Substitutions in a minibinder for a Prevotella RagB/SusD protein

A glutamate sits among tyrosine and phenylalanine rings on a largely helical surface of our target, a RagB/SusD family nutrient uptake outer membrane protein from Prevotella sp.

Target sequence, possibly a single domain: MYSAIKDYNIFISSAQNYGNANADSKADADLYAGEALCFRAYSYMELVRHFAKAYNAATASSDLGVPLVIAYNQLEKPHRATVAKVYEQIKADLDQAASLGIADKKGKLRSELVTADVLNMLYARYYLDTKNNEKAAEYAEKVINSEAEYVVSSNADYK

Starting 65-residue binder: GDREFALLKLGRRLMTRFFLRALGVEVDEEEEEEEEEEDEEVEELVEEYETPSAVMAALAELQRQ

Folding the sequences together gives this model.
């Protein structure tokens, strides 16, 4: 899993550097970086679920989570961050992906591989993990409502 | 110039395919192929770079130049 995260770190940096140097491509490059941020957030949610205690608001700031490797080509093996710090990083990645354009990215799930629906599903999982059931339901409802809009068109037999 | 952008496009395609399969989301291969066919530079790279790690190595090398 850290091998994939290392790839995401390189890609995020490369895409943002390219977009900053190439104004005509910046919107697309930002979206690509946002996609990789979603992948990194998901990977850390899987890691912390698998190798650390479940989030508990009273203890998360002292419970050991997993090492956070988030810099371009970071080779250092840091000590385990706390569960709270891991979830803070997950939320930061989702928020950055949203600001880079993923929150407004529309399209059929089949043809728009990482869209606002994917981002909202990841937010729902984040809030479920951090024990905010009200927010988790709110984001899940956004996905359900958006997918209901697409279901009629995706079930249309064009043949 | 456009090689770096083509590597970014290929890299995001490879990583996204892997991610959505891990989530259990089915990907329509026919629609995916149509999108990929519109970018001939990406198609030239597909045979050379088969994994996300191979693309990332190429991107890192470009940054060293």
């Amino acid at each position: 899993m850290y091998s994939a995260i290392k790839d995401y770190n390189i890609f995020i940096s490369s895409a943002q550097n390219y977009g900053n140097a190439n104004a005509d491509s910046k919107a697309d490059a930002d979206l690509y970086a946002g996609e990789a941020l979603c992948f990194r957030a998901y990977s850390y949610m899987e890691l912390v679920r698998h190798f650390a205690k479940a989030y508990n608001a009273a203890t998360a700031s002292s419970d050991l989570g997993v090492p956070l490797v988030i810099a371009y080509n970071q080779l250092e093996k840091p000590h385990r961050a706390t569960v709270a710090k891991v979830y803070e990083q997950i939320k930061a990645d989702l928020d950055q992906a949203a600001s880079l354009g993923i929150a407004d990215k529309k399209g059929k799930l089949r043809s728009e591989l990482v869209t606002a629906d994917v981002l909202n599903m990841l937010y729902a999982r984040y809030y479920l993990d951090t024990k905010n059931n009200e927010k988790a339901a709110e984001y899940a409802e956004k996905v359900i409502n958006s997918e209901a809009e697409y279901v009629v068109s995706s079930n249309a037999d064009y043949k | 110039g456009d090689r770096e952008f083509a590597l970014l496009k290929l890299g995001r395609r490879l990583m996204t395919r892997f991610f959505l399969r891990a989530l259990g989301v089915e990907v329509d291969e026919e629609e995916e192929e149509e999108e990929e066919e519109e970018d001939e530079e990406v198609e030239e790279l597909v045979e050379e770079y088969e994994t996300p790690s191979a693309v990332m190595a190429a991107l890192a090398e470009l940054q060293r130049q």

All structures here are models, and the effects on binding are computed estimates, untested by experiment. Each step modifies the incumbent, the best design so far. Substitutions are always in the binder, and parentheses give the old residue's contacts on the target.

Step 1. Q: Does changing Leu8 (Phe11, Ser14, Ala15, Tyr18) to Ser, Arg12 (Phe11, Tyr32, salt bridge to Glu35) to Leu and Phe19 (Phe39, Tyr42, Val118, Leu122) to Tyr disrupt association? A: Yes, predicted association is severely disrupted. No reliable pose emerges, but losing both a hydrophobic contact and a charge pair is a plausible cause.

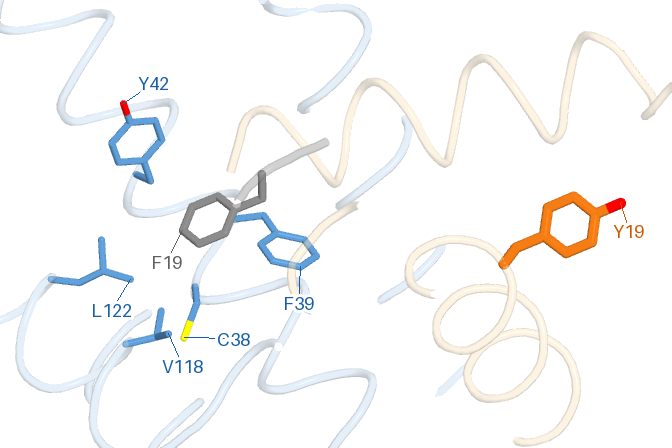
Phe19 to Tyr, overlaid on the earlier pose near target Phe39 and Tyr42, with the old side chain gray, the new orange and target residues blue. In every panel, a dashed line is a polar contact in that particular model; the text goes by what most predictions agree on, which may be fewer bonds.

Step 2. Q: How would Phe5 (Tyr18, Ser25, Asp28, Tyr32) to Gly, Thr16 (Leu113, Val114) to Val and Phe19 (Phe39, Tyr42, Val118, Leu122) to His, all in helix 1, change engagement? A: Predicted engagement is about unchanged, and the incumbent stays. Gly5 only grazes target Tyr18, but Val16 and His19 meet target Phe39. New hydrogen bonds, from His19 to target Tyr8 and binder Asp2 to target Tyr18, may offset the lost packing.

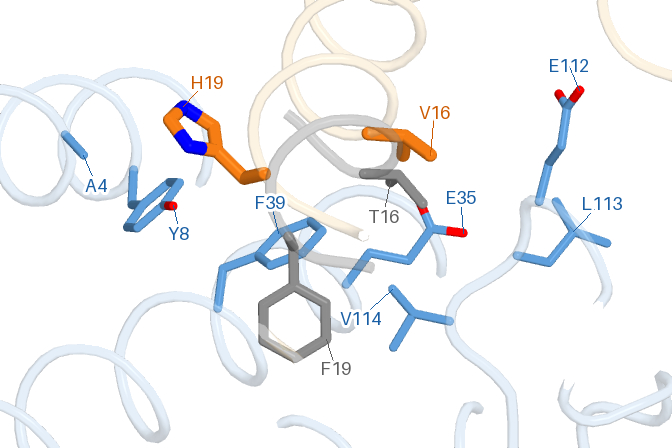
Phe19 to His and Thr16 to Val, with target Tyr8, Phe39 and Leu113.

Step 3. Q: Do Glu4 (Tyr18) to Lys, Glu36 (no stable contact) to Ile and Gln63 (Tyr72, hydrogen bond to Ser14) to Asp leave binding intact? A: Yes, and predicted binding improves, making this the incumbent. Lys4 spans target Ser14 and Tyr18, Asp63 in helix 4 keeps the hydrogen bond, and Ile36 stays uninvolved. Binder Asp2 also hydrogen-bonds to target Tyr18. A better fit along this edge may explain the gain.

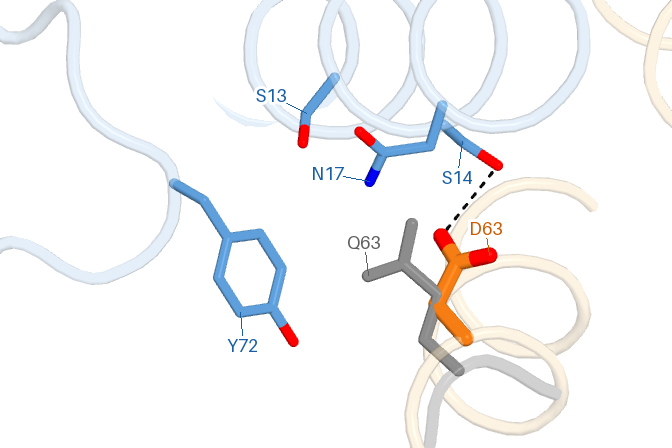
Gln63 to Asp, with target Ser14, Asn17 and Tyr72.

Step 4. Q: What are Asp2 (hydrogen bond to Tyr18) to Met, Leu20 (Glu112, Leu113) to Lys and Met56 (Asp7, Ile10, Phe11) to Trp likely to do to binding? A: They are predicted to diminish it greatly. The binder has no dependable placement. Tryptophan may crowd helix 4 against the target, and methionine cannot hydrogen-bond as aspartate does.

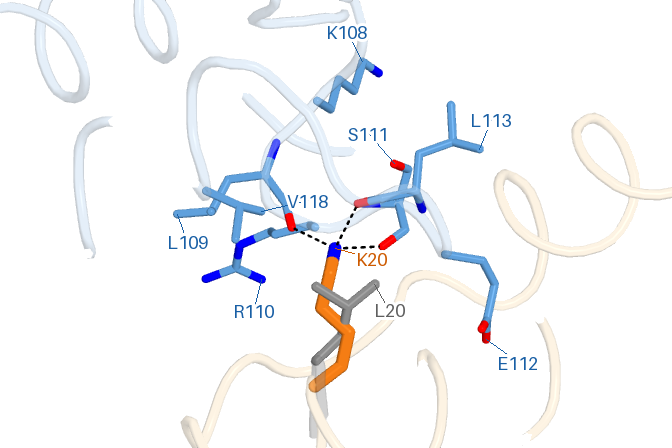
Leu20 to Lys, with target Glu112, Leu113 and Val118.

Step 5. Q: Is complex formation favoured or disfavoured by Arg12 (Phe11, Tyr32, Glu35) to Tyr, Ala22 (grazing Tyr42) to Met and Leu23 (Tyr42) to Met? A: Strongly disfavoured, the model predicts. Met23 retains target Tyr42, while Met22 finds no lasting partner. Tyr12 touches the same residues as arginine but forms no salt bridge, a likely contributor.

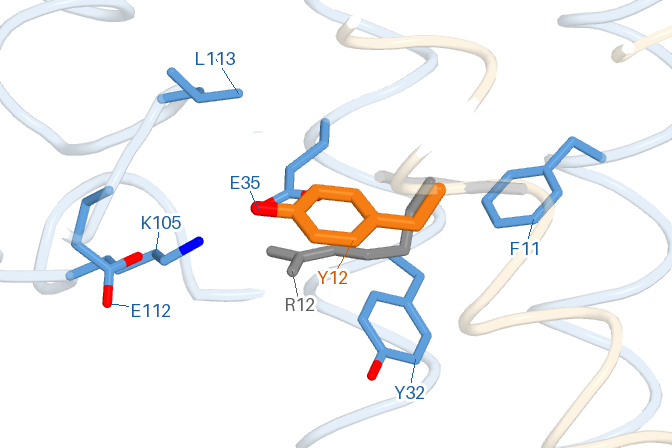
Arg12 to Tyr, with target Phe11, Tyr32 and Glu35.

Step 6. Q: Will Phe5 (Tyr18, Ser25, Asp28, Tyr32) to Leu, Arg12 (Phe11, Tyr32, Glu35) to Glu and Glu26 (grazing Arg110) to Asp let the binder engage more strongly? A: No, it is predicted to engage far less strongly. Leu5 keeps only target Tyr18, and Asp26 still brushes target Arg110. Glu12 faces target Glu35, probably turning attraction into repulsion.

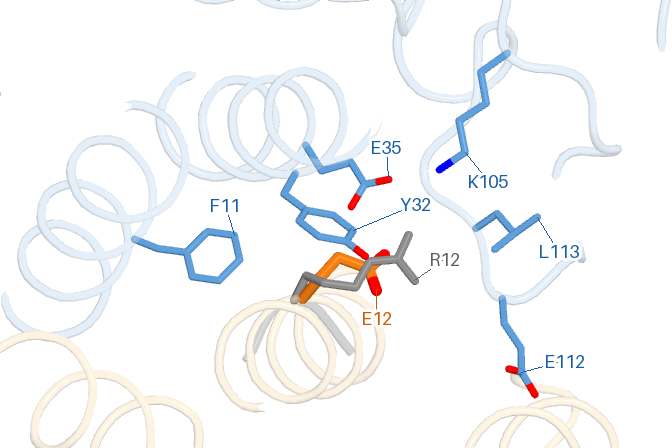
Arg12 to Glu, with target Tyr32, Glu35 and Lys105.

Step 7. Q: Do Leu23 (Tyr42) to Arg, Glu26 (grazing Arg110) to Arg and Leu59 (Phe11, Ser14) to Thr disrupt association? A: Yes, modelled association is badly disrupted. The pose is uncertain, but both leucines lay against aromatic rings, which may suit polar replacements poorly.

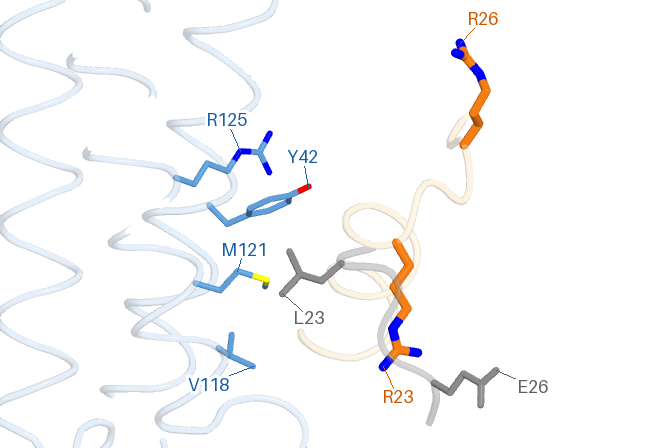
Leu23 to Arg and Glu26 to Arg, with target Tyr42, Met121 and Arg125.

Step 8. Q: How would Met15 (Tyr8, Phe11, Phe39) to Val, Thr16 (Leu113) to Tyr and Pro52 (grazing Asp7) to Tyr change engagement? A: They sharply weaken predicted engagement. Tyr16 hydrogen-bonds to target Glu35 and Tyr52 rests on target Asp7 and Tyr8, yet binder Val15 and Arg12 both lose target Phe11. The added contacts may come at the expense of central packing.

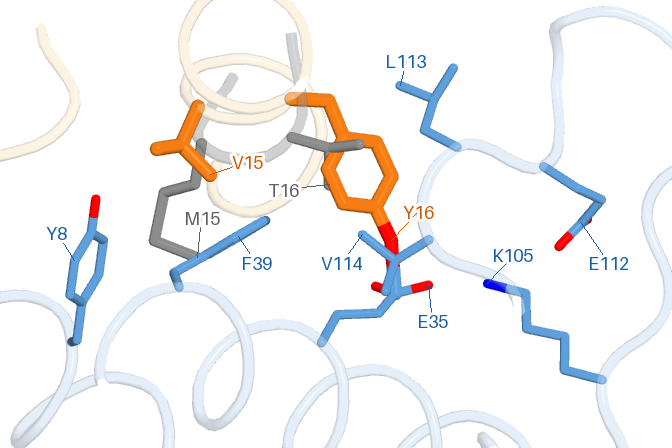
Thr16 to Tyr and Met15 to Val, with target Tyr8, Glu35 and Phe39.

Step 9. Q: Do Asp2 (hydrogen bond to Tyr18) to Phe, Ala22 (grazing Tyr42) to Val and the binder's own Glu35 (near like-charged Glu112) to His leave binding intact? A: No, they impair predicted binding. Val22 settles against target Tyr42, while Phe2 and His35 hold no stable contact. Losing the hydrogen bond may outweigh any relief from repulsion.

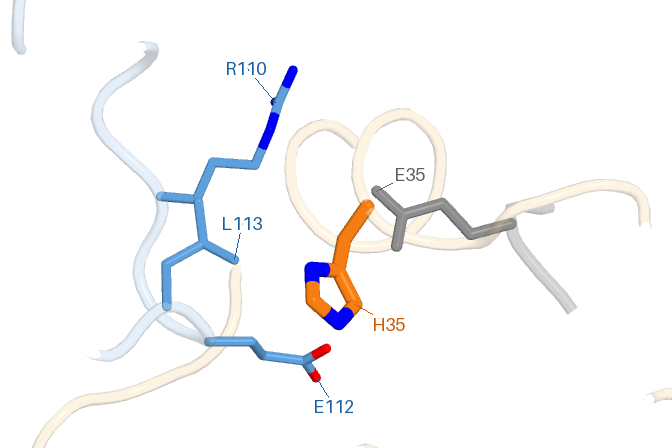
Binder Glu35 to His near target Arg110 and Glu112, with the old binder overlaid on the new pose.

Step 10. Q: What are Phe5 (Tyr18, Ser25, Asp28, Tyr32) to Ile, Lys9 (Tyr32) to Arg and Arg12 (Phe11, Tyr32, Glu35) to Leu likely to do to binding? A: They are expected to diminish it. All three still touch target Tyr32, and Leu12 adds target Phe39. That packing apparently cannot repay the missing salt bridge and the contacts that binder Leu20 and Leu59 lose with target Leu113 and Phe11, respectively.

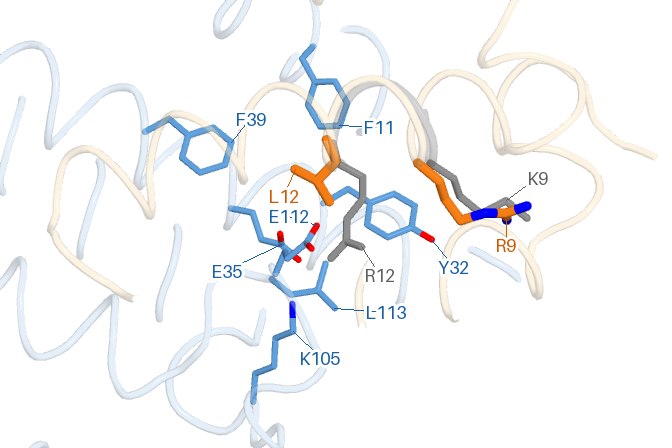
Arg12 to Leu and Lys9 to Arg, with target Tyr32, Glu35 and Phe39.

Step 11. Q: Is complex formation favoured or disfavoured by Gly1 to Ser and Phe18 to Ala (neither in stable contact), with Met56 (Asp7, Ile10, Phe11) to Ala? A: Favoured in the model, so this becomes the incumbent. Ala56 gives up target Phe11, but binder Met15, Thr16 and Ala60 gain target Asp7, Val114 and Ile10, respectively. A smaller side chain may let helix 4 settle closer, although the other substitutions could contribute.

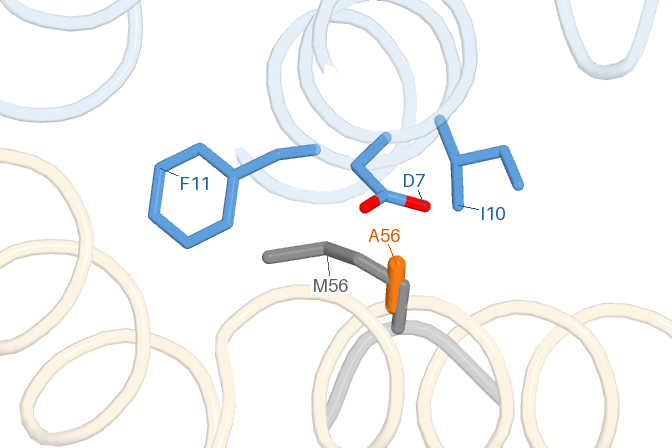
Met56 to Ala, with target Asp7, Ile10 and Phe11.

Step 12. Q: Will Val27 (Glu112) to Asn, Ala60 (Ile10) to Ser and Asp63 (hydrogen bonds to Ser14, Tyr72) to Gln let the binder engage more strongly? A: No, less strongly, by prediction. Asn27 hydrogen-bonds to target Glu112, Ser60 to target Tyr72, and Gln63 to target Ser13 and Ser14. These contacts do not explain the decline, though hydrogen bonds competing with water often add little.

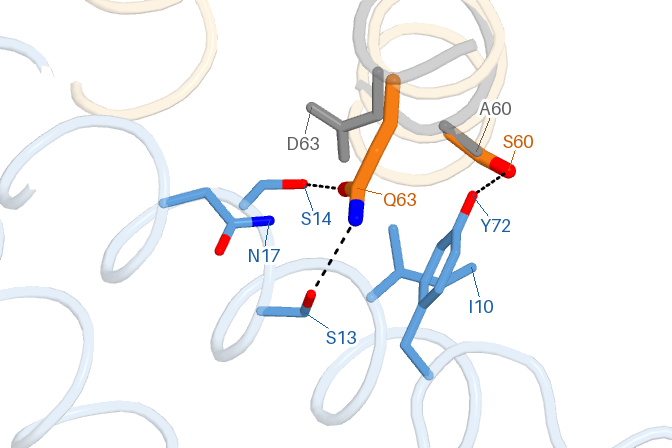
Asp63 to Gln and Ala60 to Ser, with target Ile10, Ser14 and Tyr72.

Step 13. Q: Do Lys4 (Ser14, Tyr18) to Arg, Arg12 (Phe11, Tyr32, Glu35) to Lys and Glu26 (no stable contact) to Asp disrupt association? A: Yes, computed association suffers greatly. Lys12 keeps the salt bridge and hydrogen-bonds to the backbone of target Ser111, but the binder shifts, and its Arg4 and Leu8 lose target Ser14. Arginine's reach and flat tip may matter at position 12, alongside its charge.

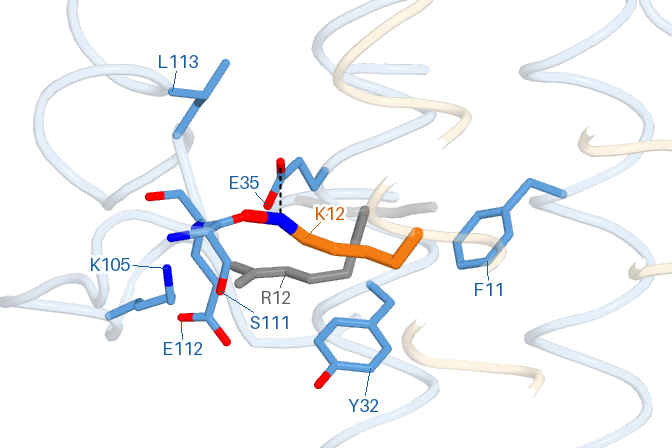
Arg12 to Lys, with target Tyr32, Glu35 and Ser111.

Step 14. Q: How would Phe5 (Tyr18, Ser25, Tyr32) to Met, Leu23 (Tyr42) to Met and Asp63 (Ser14, Tyr72) to Gln change engagement? A: They weaken modelled engagement. Met5 keeps both tyrosines, and Met23 adds target Met121 and Leu122. Gln63 again trades a hydrogen bond to target Tyr72 for one to target Ser13, hinting that aspartate fits better.

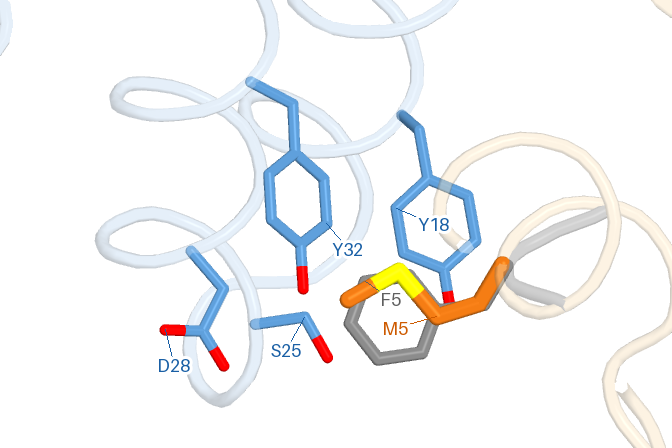
Phe5 to Met, with target Tyr18, Ser25 and Tyr32.

Step 15. Q: Do Lys9 (Tyr32) to Gln, Val27 (Glu112) to Arg and Glu31 (salt bridge to Arg110) to Trp leave binding intact? A: No, predicted binding is heavily impaired. Gln9 only skims target Tyr32, Arg27 and Trp31 lose their partners, and the binder shifts. The loop and helix 2 may have lost an anchor.

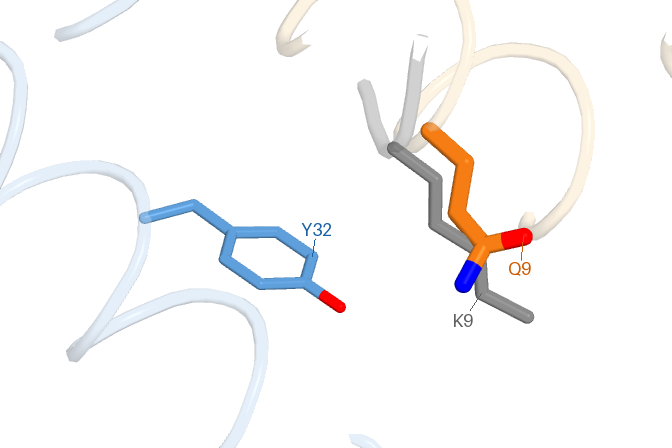
Lys9 to Gln, with target Tyr32.

Step 16. Q: What are Arg12 (Phe11, Tyr32, Glu35) to Glu, Asp28 (no stable contact) to His and Ala56 (Asp7, Ile10) to Gln likely to do to binding? A: They are expected to diminish it drastically. No trustworthy pose results. Repulsion from target Glu35 is again a suspect, and polar Gln56 may sit poorly against target Ile10.

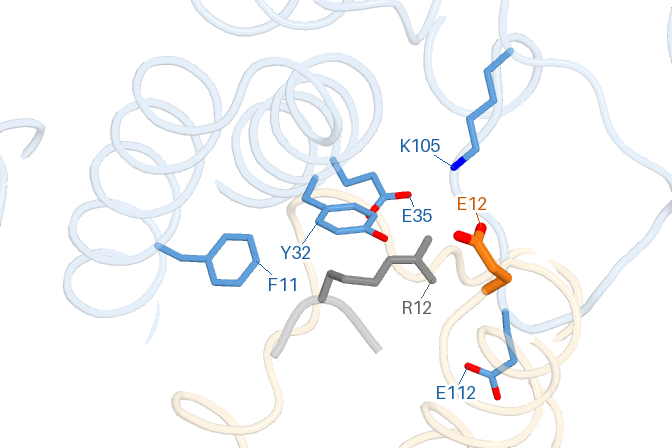
Arg12 to Glu, overlaid on the earlier pose near target Phe11, Tyr32 and Glu35.

The best design comes from step 11 and is predicted to be far better than the start. It carries Gly1 to Ser, Glu4 to Lys, Phe18 to Ala, Glu36 to Ile, Met56 to Ala and Gln63 to Asp, and its interface is confidently modelled.

Final sequence: SDRKFALLKLGRRLMTRAFLRALGVEVDEEEEEEEIEEDEEVEELVEEYETPSAVAAALAELDRQ

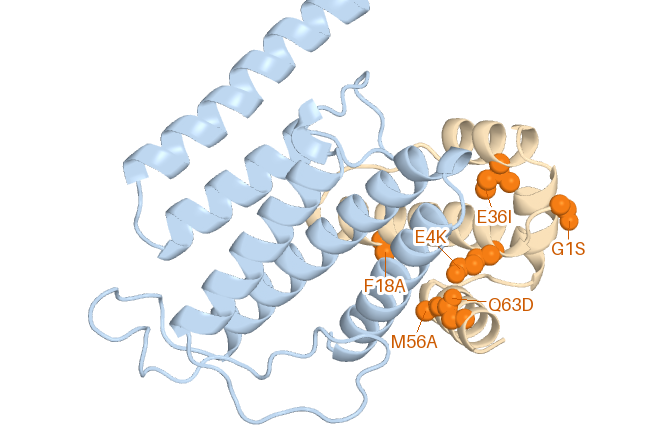
The final complex, with the target pale blue, the binder pale orange and side chains that differ from the start as orange spheres.

What does this target want? No substitution is tested alone, so these preferences are inferences. The predictions favour arginine at binder position 12, lying against target Phe11 and Tyr32 and pairing with target Glu35. Every variant replacing it fares worse, even with lysine. Around it they favour hydrophobic binder residues Leu8, Met15, Leu23 and Leu59 over the target's aromatic rings. Binder Phe5 and Phe19 also pack there but are replaceable in one combination.

At the edges, the predictions favour binder Asp2 and Lys4 beside target Tyr18, a small Ala56 against target Ile10, Asp63 hydrogen-bonding to target Ser14 and Tyr72, and Glu31 pairing with target Arg110. They argue against an acid at binder position 12, polar replacements for the interface leucines, and bulky rings at binder positions 16 and 56.